Interviewer: A phenylalanine on a helix of the target, the transcriptional regulator MraZ from Spirochaetota, sits ringed by side chains of our starting nanobody. Residues are numbered sequentially along each chain, without an antibody scheme.

The target: MKKYFYGEYLNTLDEKGRIAFPAKLREILGGEVIWITKGMDNDRSLMIYSPEEWDKLLQDLDGKINIYNRDSRWLYRKFIAPAREVVIDKNGRIAIPHSLREYANLKKDCVFLGMNKVIELWDVDTFNDEDSKASENGINSFEELGRLSKQPSMN

The starting binder: QVQLVESGGGLVQAGGSLRLSCAASGIILSIYAMGWYRQAPGKERELVAGIRSNDGKTYYADSVKGRFTISRDNAKNTVYLQMNSLKPEDTAVYYCAAFRLRGRFYVYWGQGTQVTVSS

Modelled complex:
């Protein structure tokens, strides 16, 4: 059976930079180890991978990355260099490295988002602010969404 | 399995009031923008009221401004529409919707609740 991360989970970051890893996501993960790094597309979020998905990412990059190429170096700086292996402790919590907490502006209320093969972690206020920035003209954005009327694409 | 369930609709005389509720399961409303929309027979669905996720700023269609109020209760994962001074032209099926303003490919819609305002 294929493993798919899904759902939305609110948890609170403690003063020591630890946060409960959602039980449902832990069940799907099937282990105690994750890889965590910076979010995609300069999102002020964190991306969380299972060890299996992290290995797949590295293998996919292995034949395509040339460290003497400028674009390859920026990919390394963005995803590889800041990445950390983290263990879910006996209390079901993960310790978010300080540099990654600063990058994602993680303060207190955070949300985990199951994103199929990966998990995103956002500060709730940051997530909501980024979402609202996509709205150019307040009410017009709400009117446009009503006109879309389409059901989501089915996978 | 996301589910939005509207309730509180019904038949009311002009000038009366109703309160619609939209209870959500499978999503966390505090990270979604929410909207109430309505559709009368033979007409296109139109925005009634909206509320943003980040600061709770509200927006209203001109036809309902001053009469309708959208609000949310994050602890109950529920959004409300208080409708006062109802008019026959407010008669419609009312739908709630949850969406992210940035990723607007996916809009979750409720099944709708009928509001009928008699003269």
């Amino acid at each position: 059976m294929k493993k798919y991360f899904y759902g939305e989970y609110l948890n609170t970051l403690d003063e020591k930079g630890r946060i409960a890893f959602p039980a449902k996501l832990r069940e799907i993960l099937g282990g105690e180890v994750i890889w965590i790094t910076k979010g995609m597309d300069n999102d002020r979020s964190l991306m969380i991978y299972s060890p299996e998905e992290w290995d797949k990412l590295l293998q996919d990059l292995d034949g395509k990355i040339n460290i003497y190429n400028r674009d390859s170096r920026w990919l390394y700086r963005k995803f590889i260099a800041p990445a950390r292996e983290v263990v879910i402790d006996k209390n079901g919590r993960i310790a978010i490295p300080h540099s990654l907490r600063e990058y994602a502006n993680l303060k207190k209320d955070c949300v985990f988002l199951g994103m199929n093969k990966v998990i995103e972690l956002w500060d709730v206020d940051t997530f909501n602010d980024e979402d609202s920035k996509a709205s150019e003209n307040g009410i017009n954005s709400f009117e446009e969404l009503g006109r879309l009327s389409k059901q989501p694409s089915m996978n | 399995q996301v589910q939005l369930v509207e309730s509180g609709g019904g038949l009311v005389q002009a000038g009366g009031s109703l309160r619609l509720s939209c209870a959500a399961s499978g999503i966390i409303l505090s990270i979604y923008a929410m909207g109430w929309y309505r559709q009368a027979p033979g007409k296109e669905r139109e925005l009634v009221a909206g509320i943003r996720s980040n600061d709770g700023k509200t927006y209203y269609a001109d036809s309902v401004k001053g009469r309708f109020t959208i609000s949310r209760d994050n602890a109950k994962n529920t959004v409300y529409l208080q409708m006062n001074s109802l008019k026959p032209e407010d008669t419609a099926v009312y739908y709630c919707a949850a969406f992210r303003l940035r990723g607007r490919f996916y809009v979750y819609w409720g099944q709708g609740t009928q509001v009928t305002v008699s003269s």

How do they meet?

Designer: That residue is target Phe142, surrounded by the binder's CDR loops and framework. Elsewhere, CDR1 lies against target Glu8, Tyr9 and Leu10, while CDR3 reaches the target's acidic Asp43, Glu130 and Asp131. Every structure and binding effect here is computed, and none is measured.

Interviewer: Do F99L and R104S, both in CDR3, give better affinity than the starting design has?

Designer: No, predicted affinity is poorer. Binder Phe99 lies against target Phe142 and Leu145, and binder Arg104 also touches that leucine. The variant cannot be placed reliably, so neither mutation can be singled out. The start remains the running best.

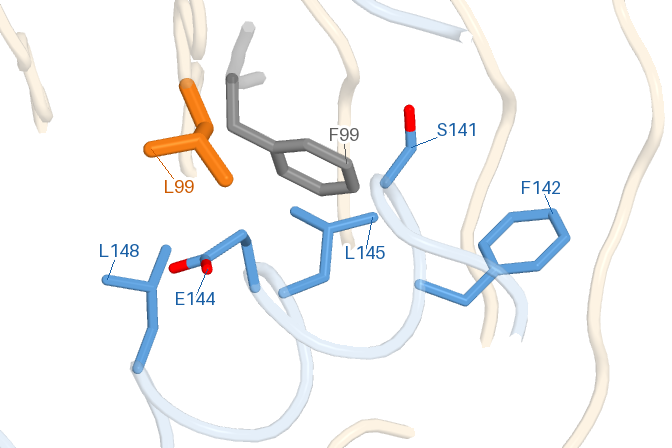
F99L beside target Phe142 and Leu145, with the old side chain gray, the new one orange and target residues blue. Here and below, any dashes link polar atoms that lie close in one sampled model; the description keeps to bonds found in a majority of the models.

Interviewer: Is it correct that S30I in CDR1 with Y59E in CDR2 outperforms the running best?

Designer: Correct, it is predicted to, and both are carried forward. Ile30 keeps the backbone hydrogen bond to target Asn128 and adds a hydrophobic contact with Val124. Glu59 trades target Gly138 and Ile139 for Ser141 and a hydrogen bond to the Phe142 backbone, despite the like charge of Glu143 nearby. Either mutation could be responsible.

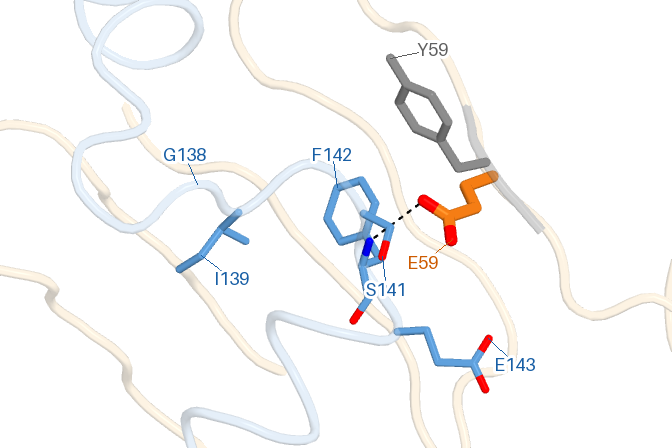
Y59E with target Gly138, Ile139, Ser141, Phe142 and Glu143.

Interviewer: Do I28T and I30L, both in CDR1, disrupt association?

Designer: Yes, modelled association weakens. Thr28 keeps its backbone hydrogen bond to target Glu8 but loses Tyr9, while Leu30 adds target Leu10 to the existing contacts. A smaller, more polar residue at 28 may suit that strand less, though the pair leaves this open.

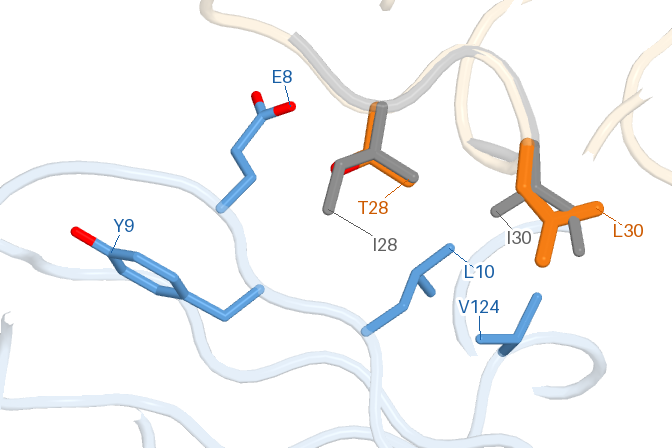
I28T and I30L with target Glu8, Tyr9, Leu10 and Val124.

Interviewer: Do I28R and G35Q, again in CDR1, improve affinity?

Designer: No, predicted affinity is far poorer, with no dependable pose. Arginine brings charge to where binder Ile28 covers target Tyr9 and Leu10, and glutamine adds bulk where binder Gly35 just grazes target Phe142. Either could spoil the fit.

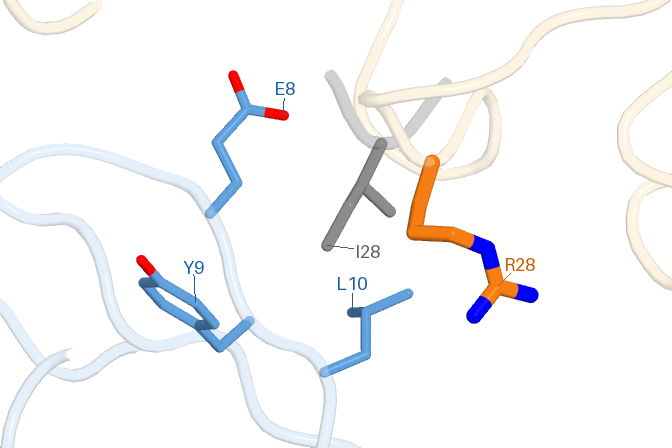
I28R with target Glu8, Tyr9 and Leu10.

Interviewer: Does I27T in CDR1 with R52T in CDR2 outperform the running best?

Designer: It is predicted to underperform by a wide margin. Binder Ile27 rests on target Glu8, and binder Arg52 on target Phe142. The shorter threonines might fail to reach, but the variant's placement is too uncertain to tell.

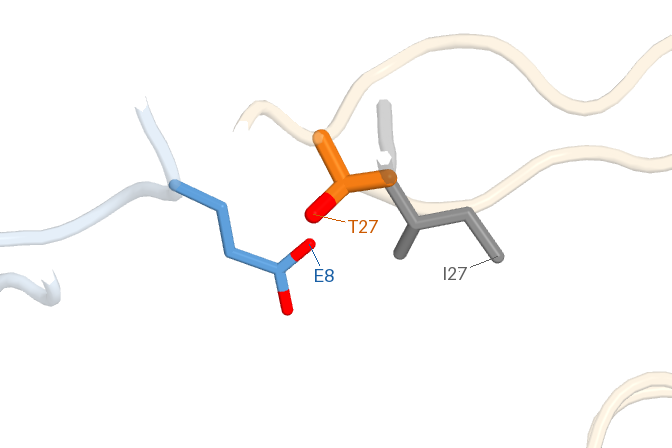
I27T near target Glu8, with the variant laid onto the earlier design's pose.

Interviewer: Do Y32M in CDR1 and E59D in CDR2 disrupt association?

Designer: Yes, severely in the prediction, and no trustworthy pose emerges. Methionine lacks the hydroxyl that lets binder Tyr32 hydrogen-bond to target Glu8. Aspartate keeps the charge at 59 but has less reach toward target Phe142. Both are plausible costs.

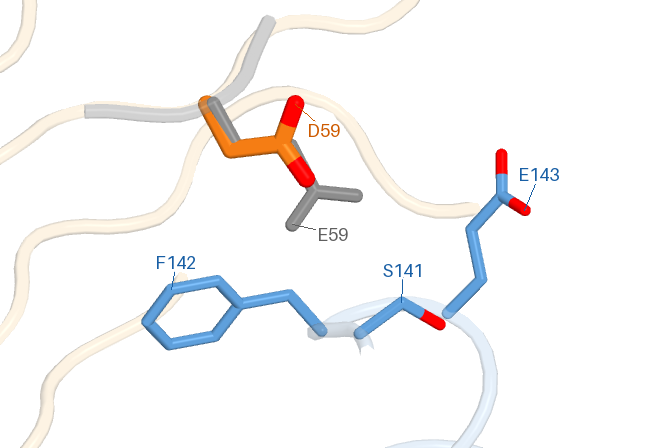
E59D with target Ser141, Phe142 and Glu143.

Interviewer: Does I28Y, together with the reversal E59Y, give better affinity?

Designer: No, computed affinity is poorer, and the binder shifts. Tyr28 touches target Tyr9 and Leu10 but loses the backbone hydrogen bond to Glu8, and binder Ile27 also leaves that glutamate. Tyr59 regains target Gly138 and Ile139 while giving up the hydrogen bond to Phe142. Either region could account for the drop.

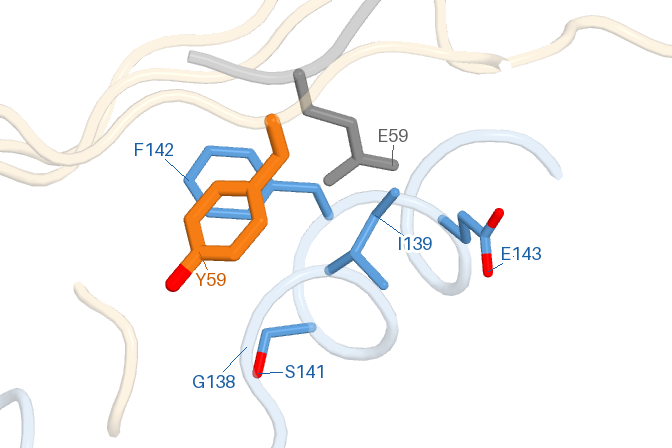
E59Y with target Gly138, Ile139, Ser141, Phe142 and Glu143.

Interviewer: Would you say the CDR1 pair I27V and G35I outperforms the running best?

Designer: No, it is predicted to underperform. The shorter Val27 only brushes target Glu8. Ile35 reaches target Phe142, but binder Ala33 and Phe99 lose touch with that residue, and binder Glu59 loses its hydrogen bond there. The added bulk may displace its neighbours.

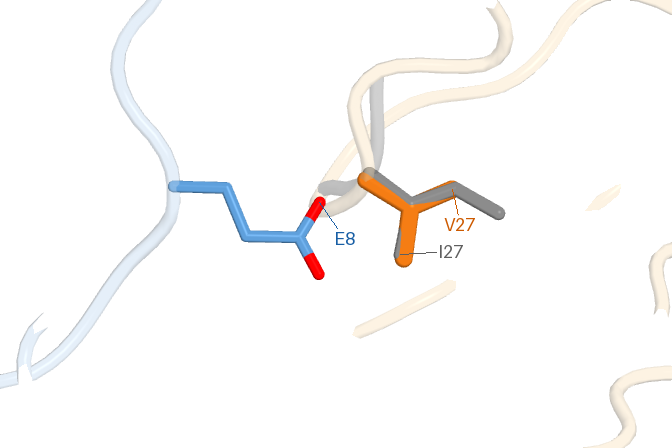
I27V beside target Glu8.

Interviewer: Do L101K and R102K in CDR3 disrupt association?

Designer: No, predicted association is promoted, and both join the running best. Lys101 retains target Leu145 and now lies along Asp131 and Ser135. Lys102 keeps the salt bridge to target Asp43 and the contact with Trp122, adding Phe127 and Glu130. Both backbones still hydrogen-bond to target Asp131. Lysine's flexible carbon chain and positive tip plausibly suit this acidic, partly aromatic patch, though the credit cannot be divided.

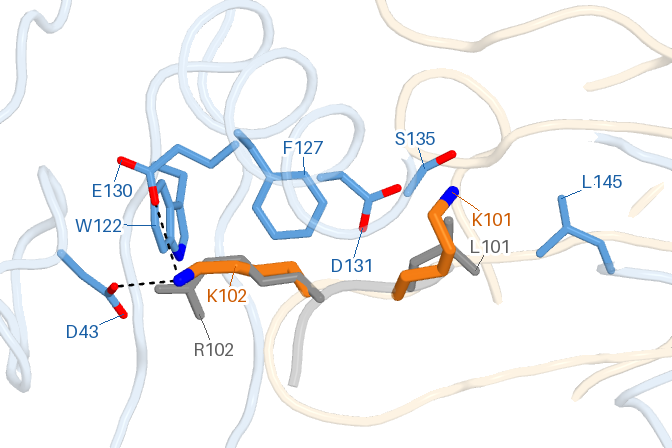
L101K and R102K with target Asp43, Trp122, Phe127, Glu130, Asp131, Ser135 and Leu145.

Interviewer: Does A33S alone, in CDR1, give better affinity?

Designer: Yes, predicted affinity is better, and the mutation is kept. Serine touches target Phe142 as alanine does, and its hydroxyl shows no hydrogen bond to the target. Binder Lys101 gains target Ser132 while some framework contacts disappear. The contacts do not clearly explain the gain.

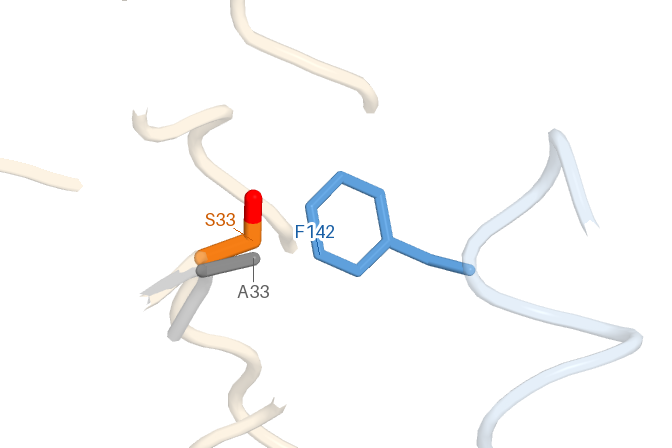
A33S beside target Phe142.

Interviewer: Is it correct that F99L by itself outperforms the running best?

Designer: No, modelled binding is weaker. Leu99 still touches target Leu145 but loses Phe142. This round isolates the position and suggests that hydrophobicity is not enough: the larger aromatic ring seems needed to span both residues.

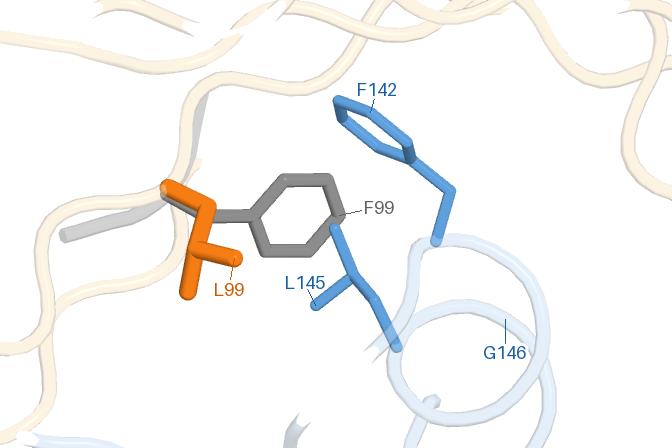
F99L with target Phe142, Leu145 and Gly146.

Interviewer: Do I28V and E59Y disrupt association?

Designer: Yes, they are predicted to. Val28 preserves the contacts with target Glu8 and Leu10 and touches Tyr9, which Ile28 no longer does in the running best. Glu59 by now simply rests against target Phe142, whereas Tyr59 finds no lasting contact. The visible loss is at 59, but that does not clear valine.

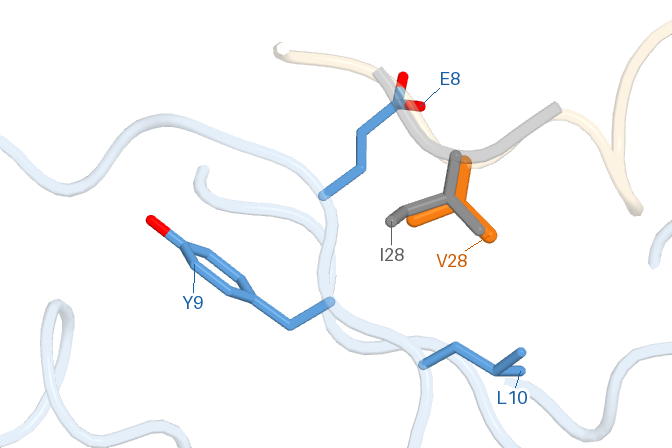
I28V with target Glu8, Tyr9 and Leu10.

Interviewer: Does E59Y on its own improve affinity?

Designer: No, expected affinity is poorer. Tyrosine touches target Phe142 here, as glutamate does, but binder Arg52 loses its contact with that residue. Glutamate is thus favored in its own right, perhaps because it accommodates neighbouring side chains better, although the contacts leave the reason uncertain.

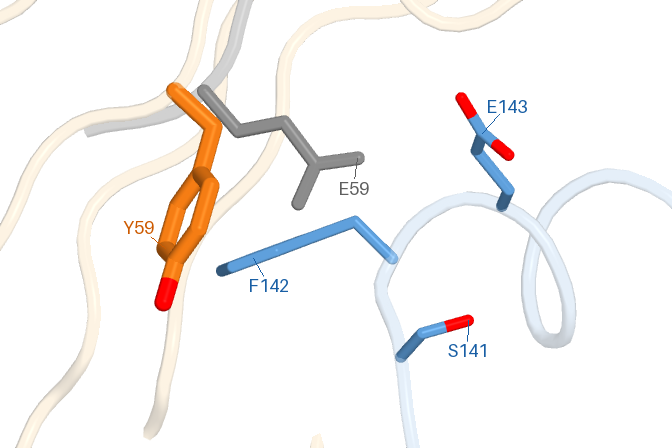
E59Y with target Ser141, Phe142 and Glu143.

Interviewer: Does the CDR3 variant G103Y outperform the running best?

Designer: It underperforms in the prediction. Binder Gly103 only skims target Glu136, while tyrosine lies against target Glu120 and hydrogen-bonds to it. Binder Phe105 gains target Glu136, and binder Lys101 loses target Ser132. These contacts hardly explain the result; the loop may need glycine's backbone freedom.

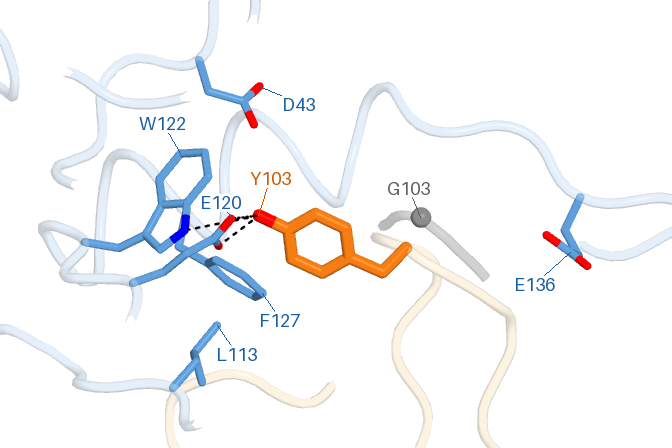
G103Y with target Asp43, Glu120, Trp122 and Glu136.

Interviewer: Does combining E59Y with F99L disrupt association?

Designer: Yes, computed association weakens, and the pose moves. Tyr59 stays on target Phe142, but Leu99 exchanges it for target Glu144 while keeping Leu145. Binder Ser33 also leaves the phenylalanine, and binder Tyr37 switches its hydrogen bond from the backbone of target Phe142 to that of Leu145. The cluster appears to loosen.

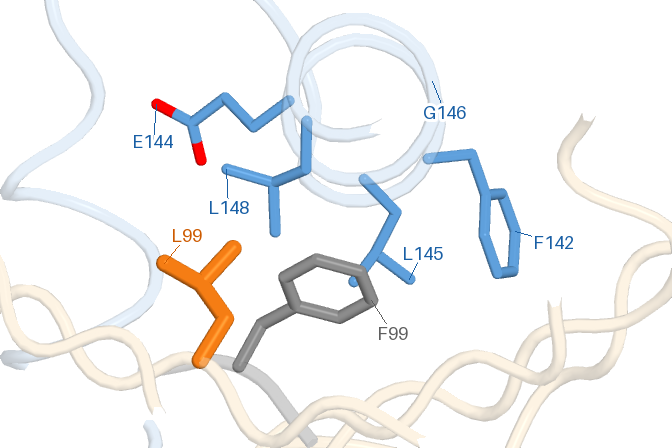
F99L with target Phe142, Glu144, Leu145 and Leu148.

Interviewer: Do I28V and F99L give better affinity?

Designer: No, predicted affinity is poorer. Val28 again keeps the strand contacts and adds target Tyr9. Leu99 touches target Ile139 and Leu145 but misses Phe142. Since F99L is unfavorable alone, this round says little about valine.

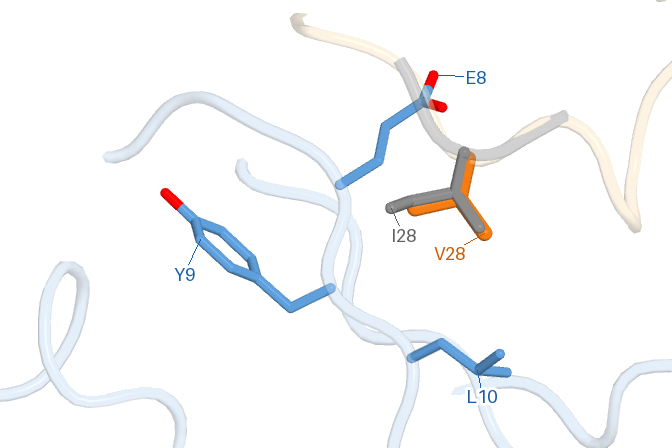
I28V beside target Glu8, Tyr9 and Leu10.

Interviewer: Is it fair to say that I31Y, in CDR1, outperforms the running best?

Designer: No, its predicted binding is far weaker. Binder Ile31 nestles against target Val111, Val124 and Phe127, a hydrophobic patch. The variant has no reliable pose, so I can only infer that tyrosine is too large or too polar there.

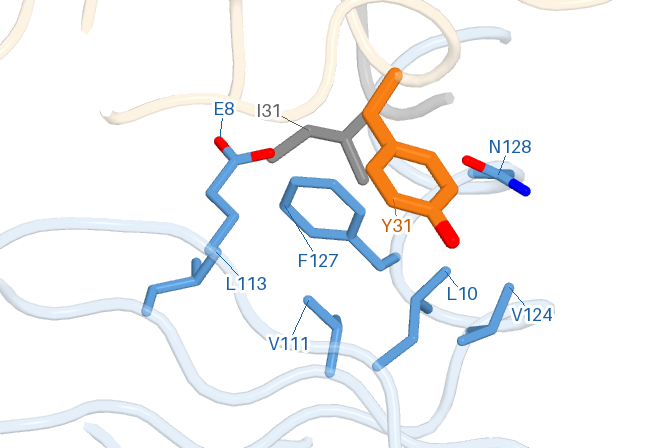
I31Y with target Val111, Leu113, Val124 and Phe127.

Interviewer: Does Y32W, next door, disrupt association?

Designer: Yes, modelled association is weaker. Trp32 still hydrogen-bonds to target Glu8 but loses the close packing that tyrosine has against it. The shape of the ring seems to matter alongside its ability to donate a hydrogen bond.

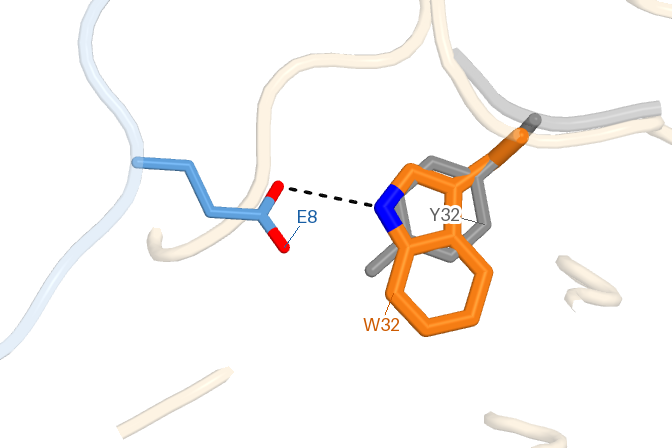
Y32W beside target Glu8.

Interviewer: Which design is best overall?

Designer: The one carrying S30I, A33S, Y59E, L101K and R102K. It is predicted to bind far better than the start, with a confidently modelled interface.

Its sequence: QVQLVESGGGLVQAGGSLRLSCAASGIILIIYSMGWYRQAPGKERELVAGIRSNDGKTEYADSVKGRFTISRDNAKNTVYLQMNSLKPEDTAVYYCAAFRKKGRFYVYWGQGTQVTVSS

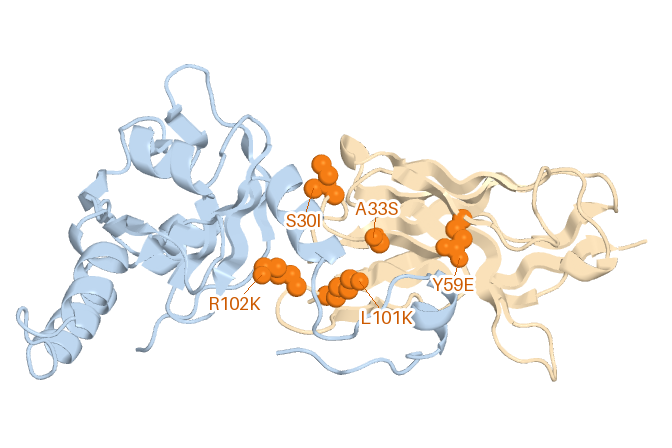
The whole final complex, with the target pale blue, the binder pale orange and side chains that differ from the start as orange spheres.

Interviewer: What does this target want from a binder?

Designer: The predictions favor a close enclosure of target Phe142. On the binder, that means phenylalanine over leucine at 99, glutamate over tyrosine at 59 and serine over alanine at 33, each supported by a single mutation. Binder Tyr37, Leu47 and Arg52 complete the enclosure.

In CDR1, they favor aliphatic Ile31 against target Val111, Val124 and Phe127, and Tyr32 both touching and hydrogen-bonding to target Glu8. Isoleucines at binder positions 27, 28 and 30 cover the adjoining strand and helix, though their evidence comes only from paired mutations.

In CDR3, they favor positive side chains facing the target's acids: Arg100 reaches target Glu8, and the lysines at 101 and 102, introduced together, lie against target Asp131, with Lys102 bridging to target Asp43.

The predictions argue against tyrosine at binder positions 31 and 103 and tryptophan at 32, and less certainly against enlarging Gly35 or shortening Ile27, Arg52 or Glu59. A new contact is no guarantee of better predicted binding, especially when it comes with losses around target Phe142 or Glu8.